# A nanobody against a winged helix-turn-helix protein

The target was a winged helix-turn-helix domain-containing protein from Burkholderiales.

Target sequence: MTTPDDKRKALASILAAHPGNSCTVQCVRIRAALSQFSLTTFEAMRQLDVYDPRARVLQLRNAGESITTTWTRIATESGDLHRVGVYVLATGAPR

Starting nanobody, numbered sequentially along the chain: EVQLVESGGGVVQPGGSLRLSCAASGFTFSKYWMYWYRQAAGIERELIATISTGGVGMYVDSVKGRFTISRDNSENTMYLQMNSLRAEDTGLYYCARDDLRNLDPLYWGQGTLVTVSS

Here is the predicted structure of the unmutated complex.
Amino acid sequence: MTTPDDKRKALASILAAHPGNSCTVQCVRIRAALSQFSLTTFEAMRQLDVYDPRARVLQLRNAGESITTTWTRIATESGDLHRVGVYVLATGAPR
Amino acid sequence: EVQLVESGGGVVQPGGSLRLSCAASGFTFSKYWMYWYRQAAGIERELIATISTGGVGMYVDSVKGRFTISRDNSENTMYLQMNSLRAEDTGLYYCARDDLRNLDPLYWGQGTLVTVSS
């Protein structure tokens, strides 16, 4: 079972283990995160230092990863509900 | 146990070529992305290339167009073809398999030394 603090710590560890700005390294970070949990676009940007998560996920899909996008709603700082894309690796049980 | 054994390193002149191999055992090789890293003296290991389970290679900019990563799942072996070698390519080359569930350790081989000198 993964708590929000556990996820945040794991994402920080992924960023520390795979430093750099190349698109390849960003894909590696996203793949590592998706092997353990779902990942919002917001989490990819802020906690994995990924500037364009949609483009990186496209690269991963082209490399053969079965990544689906689902949607959830979150309240923003203004109180409005916004739909947020959530990436999920569709390989069955987590590895 | 997971074992990764690199080979194929050596001394070459600038502009030359080498082909590195990584022999894997102790896991289902075909189900994992594999990685090549290198480490020059006094510098941390850096990722240079990765290859998906289906054989799609991705490269960092410094090696793109010169290096080609490949794999043979029937032989449990990954390769790195290095062309147009430069002095800055000198270093210890490691193959690696991630451990996505634990994130640490990343499984590593012992490394194979590549020296590019005139």

Binding was never measured; all structures and outcomes described here were computed predictions.

## Around target Arg31 and Glu65

The first candidate carried p.Thr50His and p.Asp98Trp. In the starting binder, Thr50 of CDR2 grazed target Thr24, and Asp98 of CDR3 formed a salt bridge with target Arg31. For this binder, the pair was predicted to hinder binding severely. No reliable pose emerged. Losing the charge partner of Arg31 was a plausible cause, although added bulk at either position could have contributed.

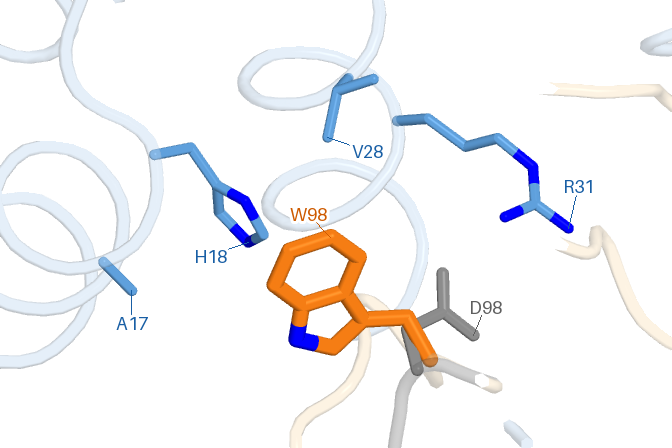
The p.Asp98Trp substitution overlaid on the earlier pose, with the old side chain gray, the new one orange, and target Ala17, His18, Val28 and Arg31 blue. Dashes in these pictures mark polar contacts in a single prediction; a bond that most other predictions lack is treated as absent in the text.

The next candidate combined p.Trp33Met and p.Tyr59Asn. In the parent, meaning the best design so far, Trp33 of CDR1 lay against target Arg31, Leu60, Ala63 and Glu65 and hydrogen-bonded to Glu65; the backbone of binder Tyr59 bonded to target Thr24. The model indicated greatly impaired binding. The nanobody could not be placed with confidence, perhaps because methionine lacked the indole's broad face and hydrogen-bond donor.

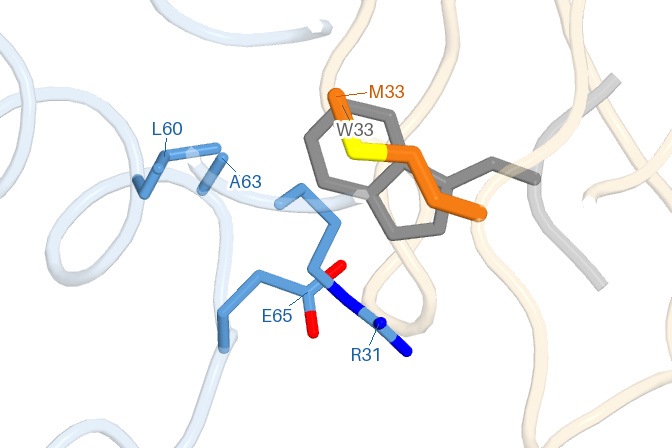
The p.Trp33Met substitution beside target Arg31, Leu60, Ala63 and Glu65.

The pair p.Tyr32Trp and p.Trp33Gln replaced the same tryptophan and its neighbor, which brushed target Arg95. Owing to these substitutions, the modelled complex weakened sharply. Its geometry was uncertain, but evidently a polar side chain with a tryptophan next door was no substitute.

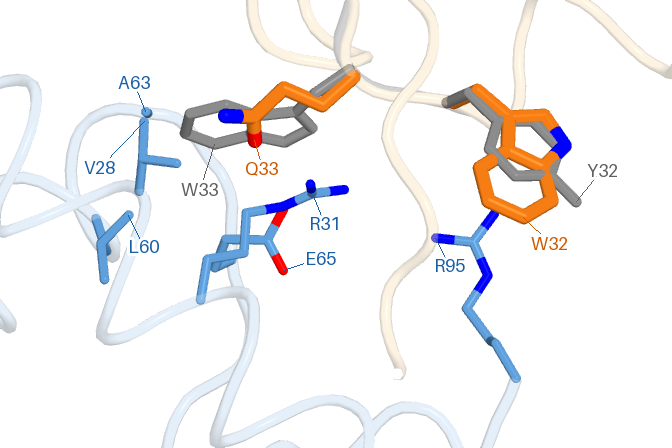
Overlay of p.Trp33Gln and p.Tyr32Trp on the parent's pose, with target Val28, Arg31, Leu60, Ala63, Glu65 and Arg95.

## Target Arg95 and the N-terminal helix

Next came p.Lys31Ala and p.Arg101Val. Binder Lys31 had made a backbone hydrogen bond to target Arg95, while Arg101 of CDR3 skimmed target Ser35 and Arg95. In this variant, predicted recognition of the target was poorer. No dependable pose explained why, though both substitutions removed positive charge.

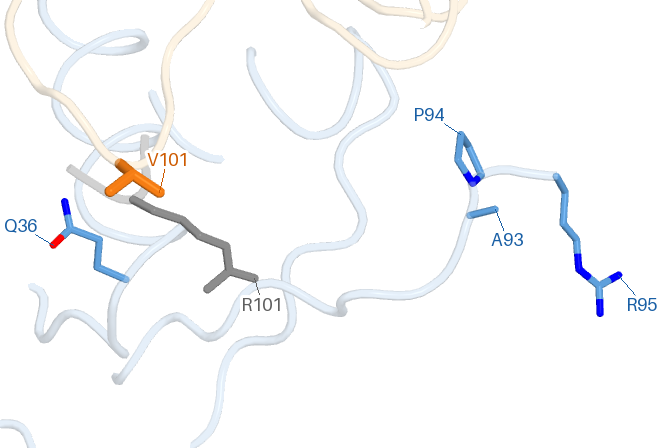
The p.Arg101Val substitution near target Gln36, Ala93, Pro94 and Arg95.

With p.Trp33Ser and p.Arg101Met, the binder exchanged the ring lying on target Leu60 and the arginine near target Ser35. The variant looked like a far worse binder than the parent in the prediction. Its placement was unresolved; serine was probably too small to cover the tryptophan's patch.

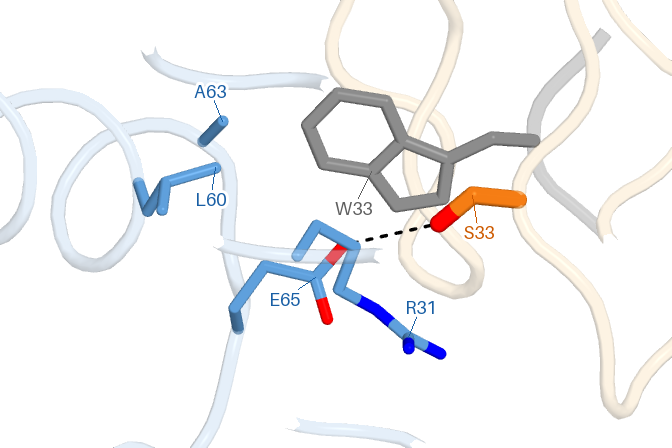
The p.Trp33Ser substitution with target Arg31, Leu60, Ala63 and Glu65.

Another candidate joined p.Arg101Leu to p.Leu103Pro, replacing a CDR3 leucine that rested on target Ala10, Ser13, Ile14 and Gln36. The combination was predicted to hinder binding greatly. No contacts could be trusted. Each replacement of binder Arg101 had now accompanied a loss, suggesting a role beyond its faint contacts, although it was never changed alone.

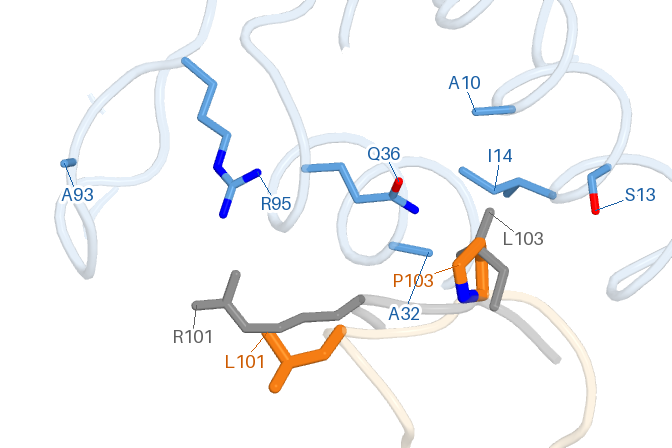
The p.Leu103Pro and p.Arg101Leu substitutions with target Ala10, Ser13, Ile14, Ala32, Gln36, Ala93 and Arg95.

The pair p.Lys31Ser and p.Leu103Val altered that leucine and the lysine bonded to target Arg95. The model returned essentially unaltered binding. Binder Ser31 made no lasting contact, while Val103 still met target Ser13 and Ile14. The lysine's bond thus seemed dispensable, and a smaller hydrophobic residue adequate against this helix.

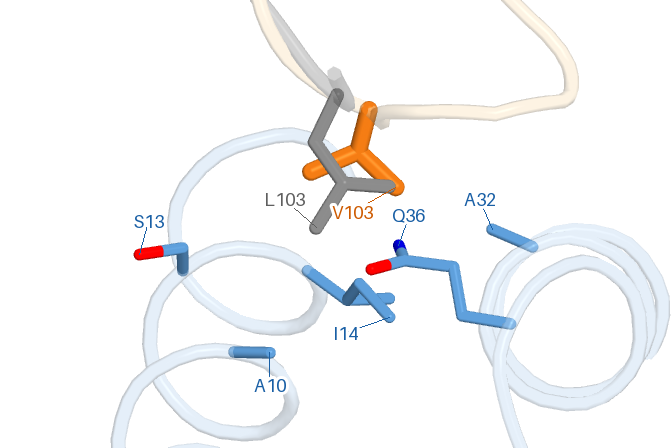
The p.Leu103Val substitution with target Ala10, Ser13, Ile14, Ala32 and Gln36.

The p.Leu103Pro substitution then recurred with p.Asp104Gly, which replaced a CDR3 aspartate lacking stable target contacts. Owing to this pair, the predicted complex strengthened greatly, and the candidate became the parent. Binder Pro103 sat against target Ser13 and Ile14, its backbone hydrogen-bonded to His18. Binder Gly104 grazed target Ala17 and His18, and binder Met58 gained contact with target Gln59. Since proline had fared badly in other company, a flexible neighbor may have let the loop accommodate its ring.

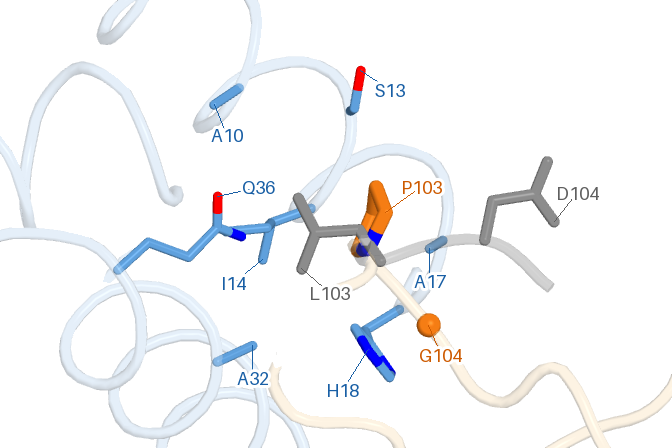
The p.Leu103Pro and p.Asp104Gly substitutions with target Ala10, Ser13, Ile14, Ala17, His18, Ala32 and Gln36.

## The helix end at target Ala63

On the new parent, p.Trp33Tyr and p.Tyr59Arg changed the residues bonded to target Glu65 and Thr24, respectively. In this variant, computed recognition was far poorer. No credible pose remained. Even another aromatic ring might not have matched the indole, although the arginine could have shared responsibility.

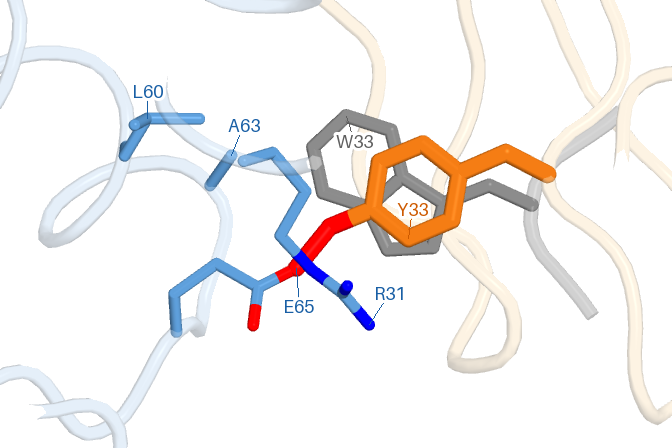
The p.Trp33Tyr substitution facing target Arg31, Leu60, Ala63 and Glu65.

The following candidate carried p.Ser52Trp and p.Asn102Tyr. Ser52 of CDR2 had nestled against target Ala63 and hydrogen-bonded to its backbone; binder Asn102 had no regular partner. The modelled variant looked like a much worse binder than the parent. Its pose was indeterminate, possibly because tryptophan could not fit where serine had approached the backbone.

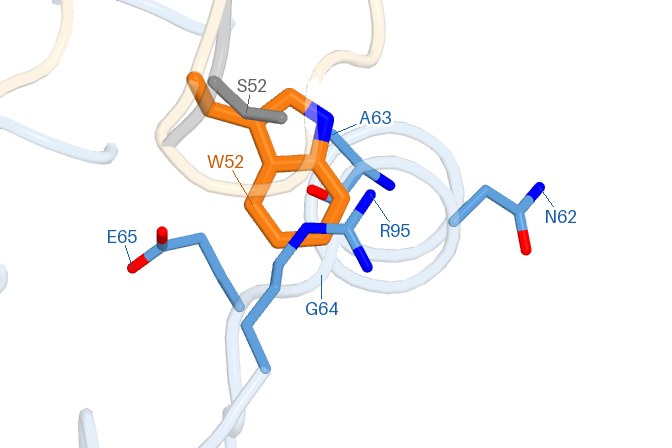
Overlay of p.Ser52Trp on the parent's pose, with target Asn62, Ala63, Gly64, Glu65 and Arg95.

The pair p.Thr50Gln and p.Ser52Tyr replaced that serine and the threonine lightly touching target Thr24 and Val28. For this binder, the changes were predicted to hinder binding severely. Again no pose was reliable, consistent with limited room at binder position 52, though neither candidate isolated it.

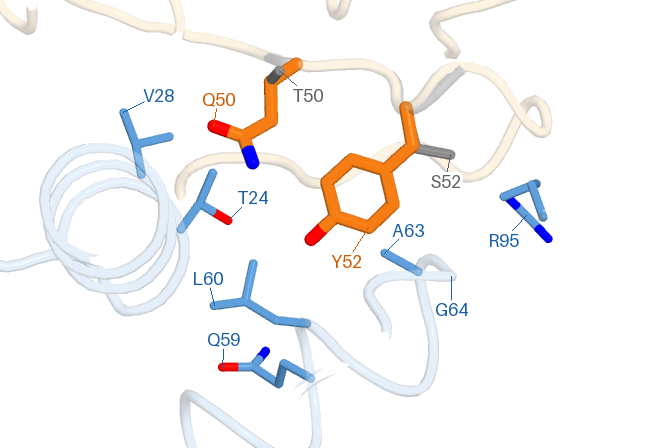
Overlay of p.Ser52Tyr and p.Thr50Gln on the parent's pose, with target Thr24, Val28, Gln59, Leu60, Ala63, Gly64 and Arg95.

## CDR3 beside target Ser35

Next were p.Leu100His and p.Gly104Asn. Binder Leu100 had leaned on target Arg31 and Ser35, with a backbone hydrogen bond to the latter; Gly104 had skimmed target Ala17 and His18. The model indicated impaired binding. Binder His100 only grazed target Arg95. Binder Asn104 contacted target Ala17 and hydrogen-bonded to Ser13 and the Ile14 backbone, but binder Pro103 lost its hold on target Ser13 and His18. The new polar contacts apparently did not repay the disturbance to the loop.

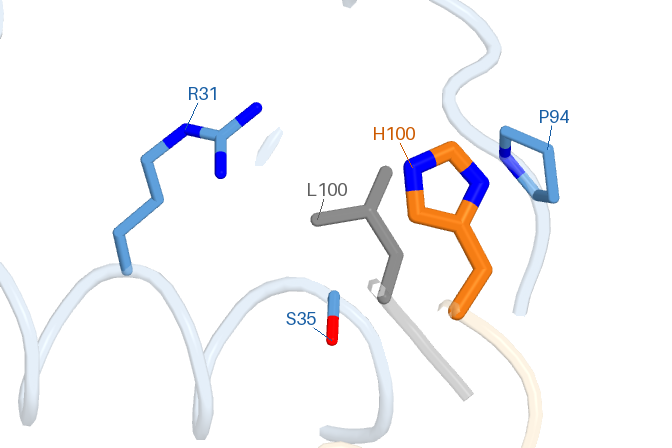
The p.Leu100His substitution with target Arg31, Ser35 and Pro94.

The pair p.Leu100Ile and p.Pro103Val changed the same leucine and the proline bonded to target His18. Owing to these substitutions, the computed complex weakened greatly. Binder Ile100 had no persistent contact, and Val103 merely brushed target Ala10, Ser13, Ile14 and Gln36. Branching close to the backbone may have reshaped the loop despite the conserved hydrophobicity.

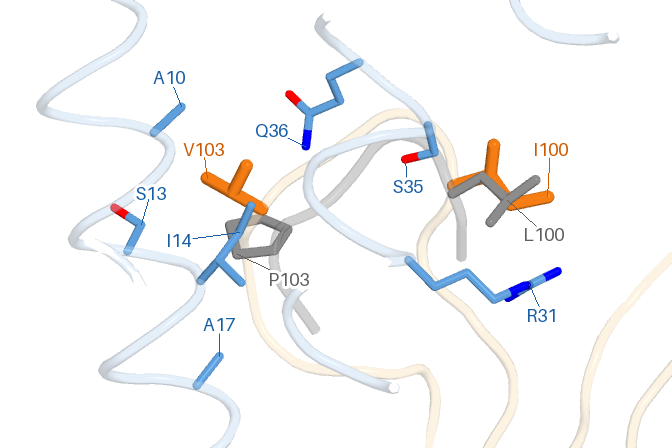
The p.Pro103Val and p.Leu100Ile substitutions with target Ala10, Ser13, Ile14, Ala17, Arg31, Ser35 and Gln36.

## The CDR2 and CDR3 margins

In CDR2, p.Gly54Ala and p.Met58Leu replaced a glycine without steady contacts and a methionine spanning target Thr24, Cys27 and Gln59. In this variant, predicted recognition was better, and both substitutions were carried forward. Binder Ala54 grazed target Ala63 and Gly64, while Leu58 kept only target Thr24. The contacts did not explain the gain; reduced flexibility was one possibility.

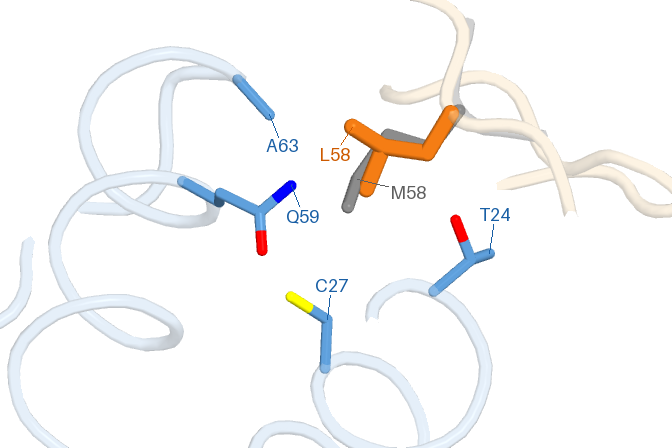
The p.Met58Leu substitution with target Thr24, Cys27, Gln59 and Ala63.

The pair p.Val56Ile and p.Asn102Arg altered a CDR2 valine resting on target Ala63 and the unengaged CDR3 asparagine. As modelled, the variant looked like neither a better nor a worse binder than the parent, which was retained. Binder Ile56 kept the valine's contact and Arg102 found no stable partner, so the extra atoms apparently added little.

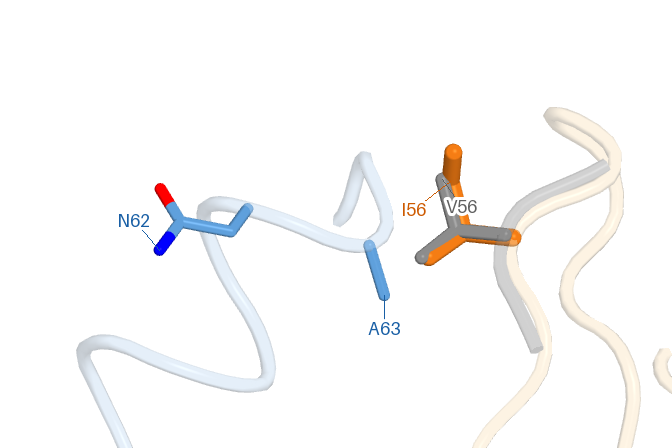
The p.Val56Ile substitution beside target Asn62 and Ala63.

Then p.Val56Ile accompanied p.Leu100Pro, at the leucine adjoining target Arg31 and Ser35. The pair was predicted to hinder binding. Binder Ile56 again met target Ala63; Pro100 made backbone hydrogen bonds to target Ser35 and Gln36 but lacked the leucine's packing. With isoleucine previously tolerated, proline was the likelier cause.

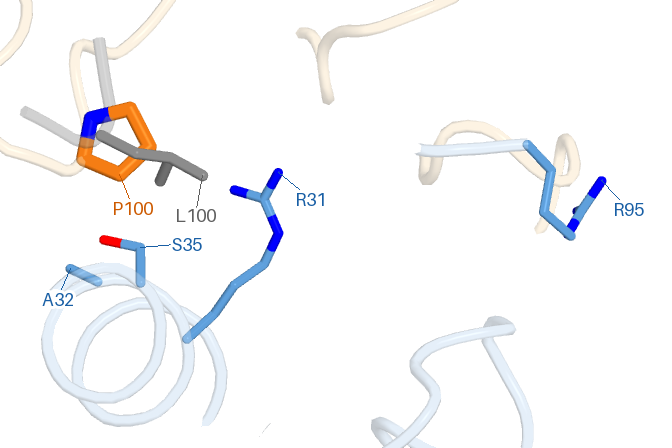
The p.Leu100Pro substitution with target Arg31, Ala32, Ser35 and Arg95.

The pair p.Asn102Arg and p.Pro105Gly changed CDR3 residues that had no consistent target contacts. The model indicated improved binding, and both were kept. Binder Arg102 only brushed target Gln36, and Gly105 remained unengaged. Elsewhere, binder Tyr35 and Tyr37 gained hydrogen bonds to target Arg31 and His18, respectively. Binder Pro103 traded target Ser13 for Ala10, and binder Leu100 released target Ser35. These indirect changes suggested that the loop had resettled, perhaps through glycine's flexibility.

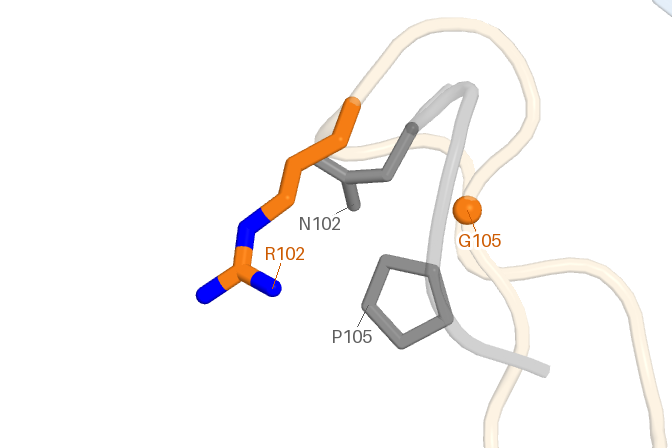
The p.Asn102Arg and p.Pro105Gly substitutions, with no target residue close enough to be drawn.

## The whole interface

That candidate was the best overall, with a confidently modelled interface and far better predicted binding than the start. It carried p.Gly54Ala, p.Met58Leu, p.Asn102Arg, p.Leu103Pro, p.Asp104Gly and p.Pro105Gly.

Final sequence: EVQLVESGGGVVQPGGSLRLSCAASGFTFSKYWMYWYRQAAGIERELIATISTAGVGLYVDSVKGRFTISRDNSENTMYLQMNSLRAEDTGLYYCARDDLRRPGGLYWGQGTLVTVSS

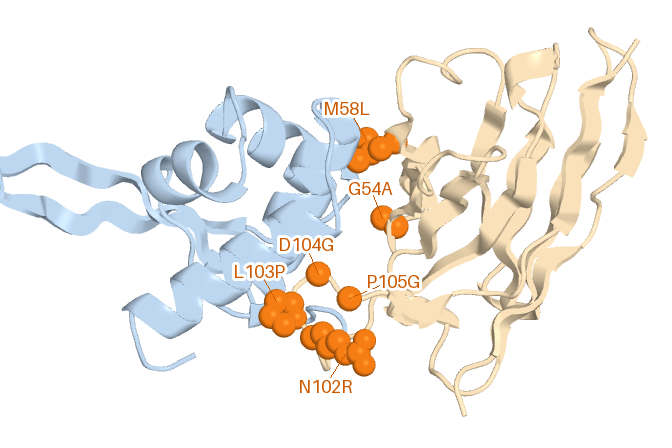
The final complex, with the target pale blue, the binder pale orange, and side chains differing from the start as orange spheres.

The predictions favored a binder with a broad indole at position 33 covering target Arg31, Leu60, Ala63 and Glu65, an acid at 98 opposite target Arg31, and a small hydrogen-bonding residue at 52 beside target Ala63. Binder tyrosines 35 and 37 supplied further hydrogen bonds, while Leu47, Leu58 and the Tyr59 backbone held target Thr24. Valine or isoleucine suited binder position 56.

In CDR3, the predictions favored leucine at 100, ultimately against target Arg95, and Pro103 followed by glycines. This arrangement placed the proline on target Ala10, Ile14 and Gln36, and both binder Leu106 and the Gly104 backbone against target His18. Because substitutions came in pairs, individual roles remained inferences, but the predictions argued against replacing binder Trp33, Asp98, Leu100 or Arg101, and against adding bulk at positions 50 and 52.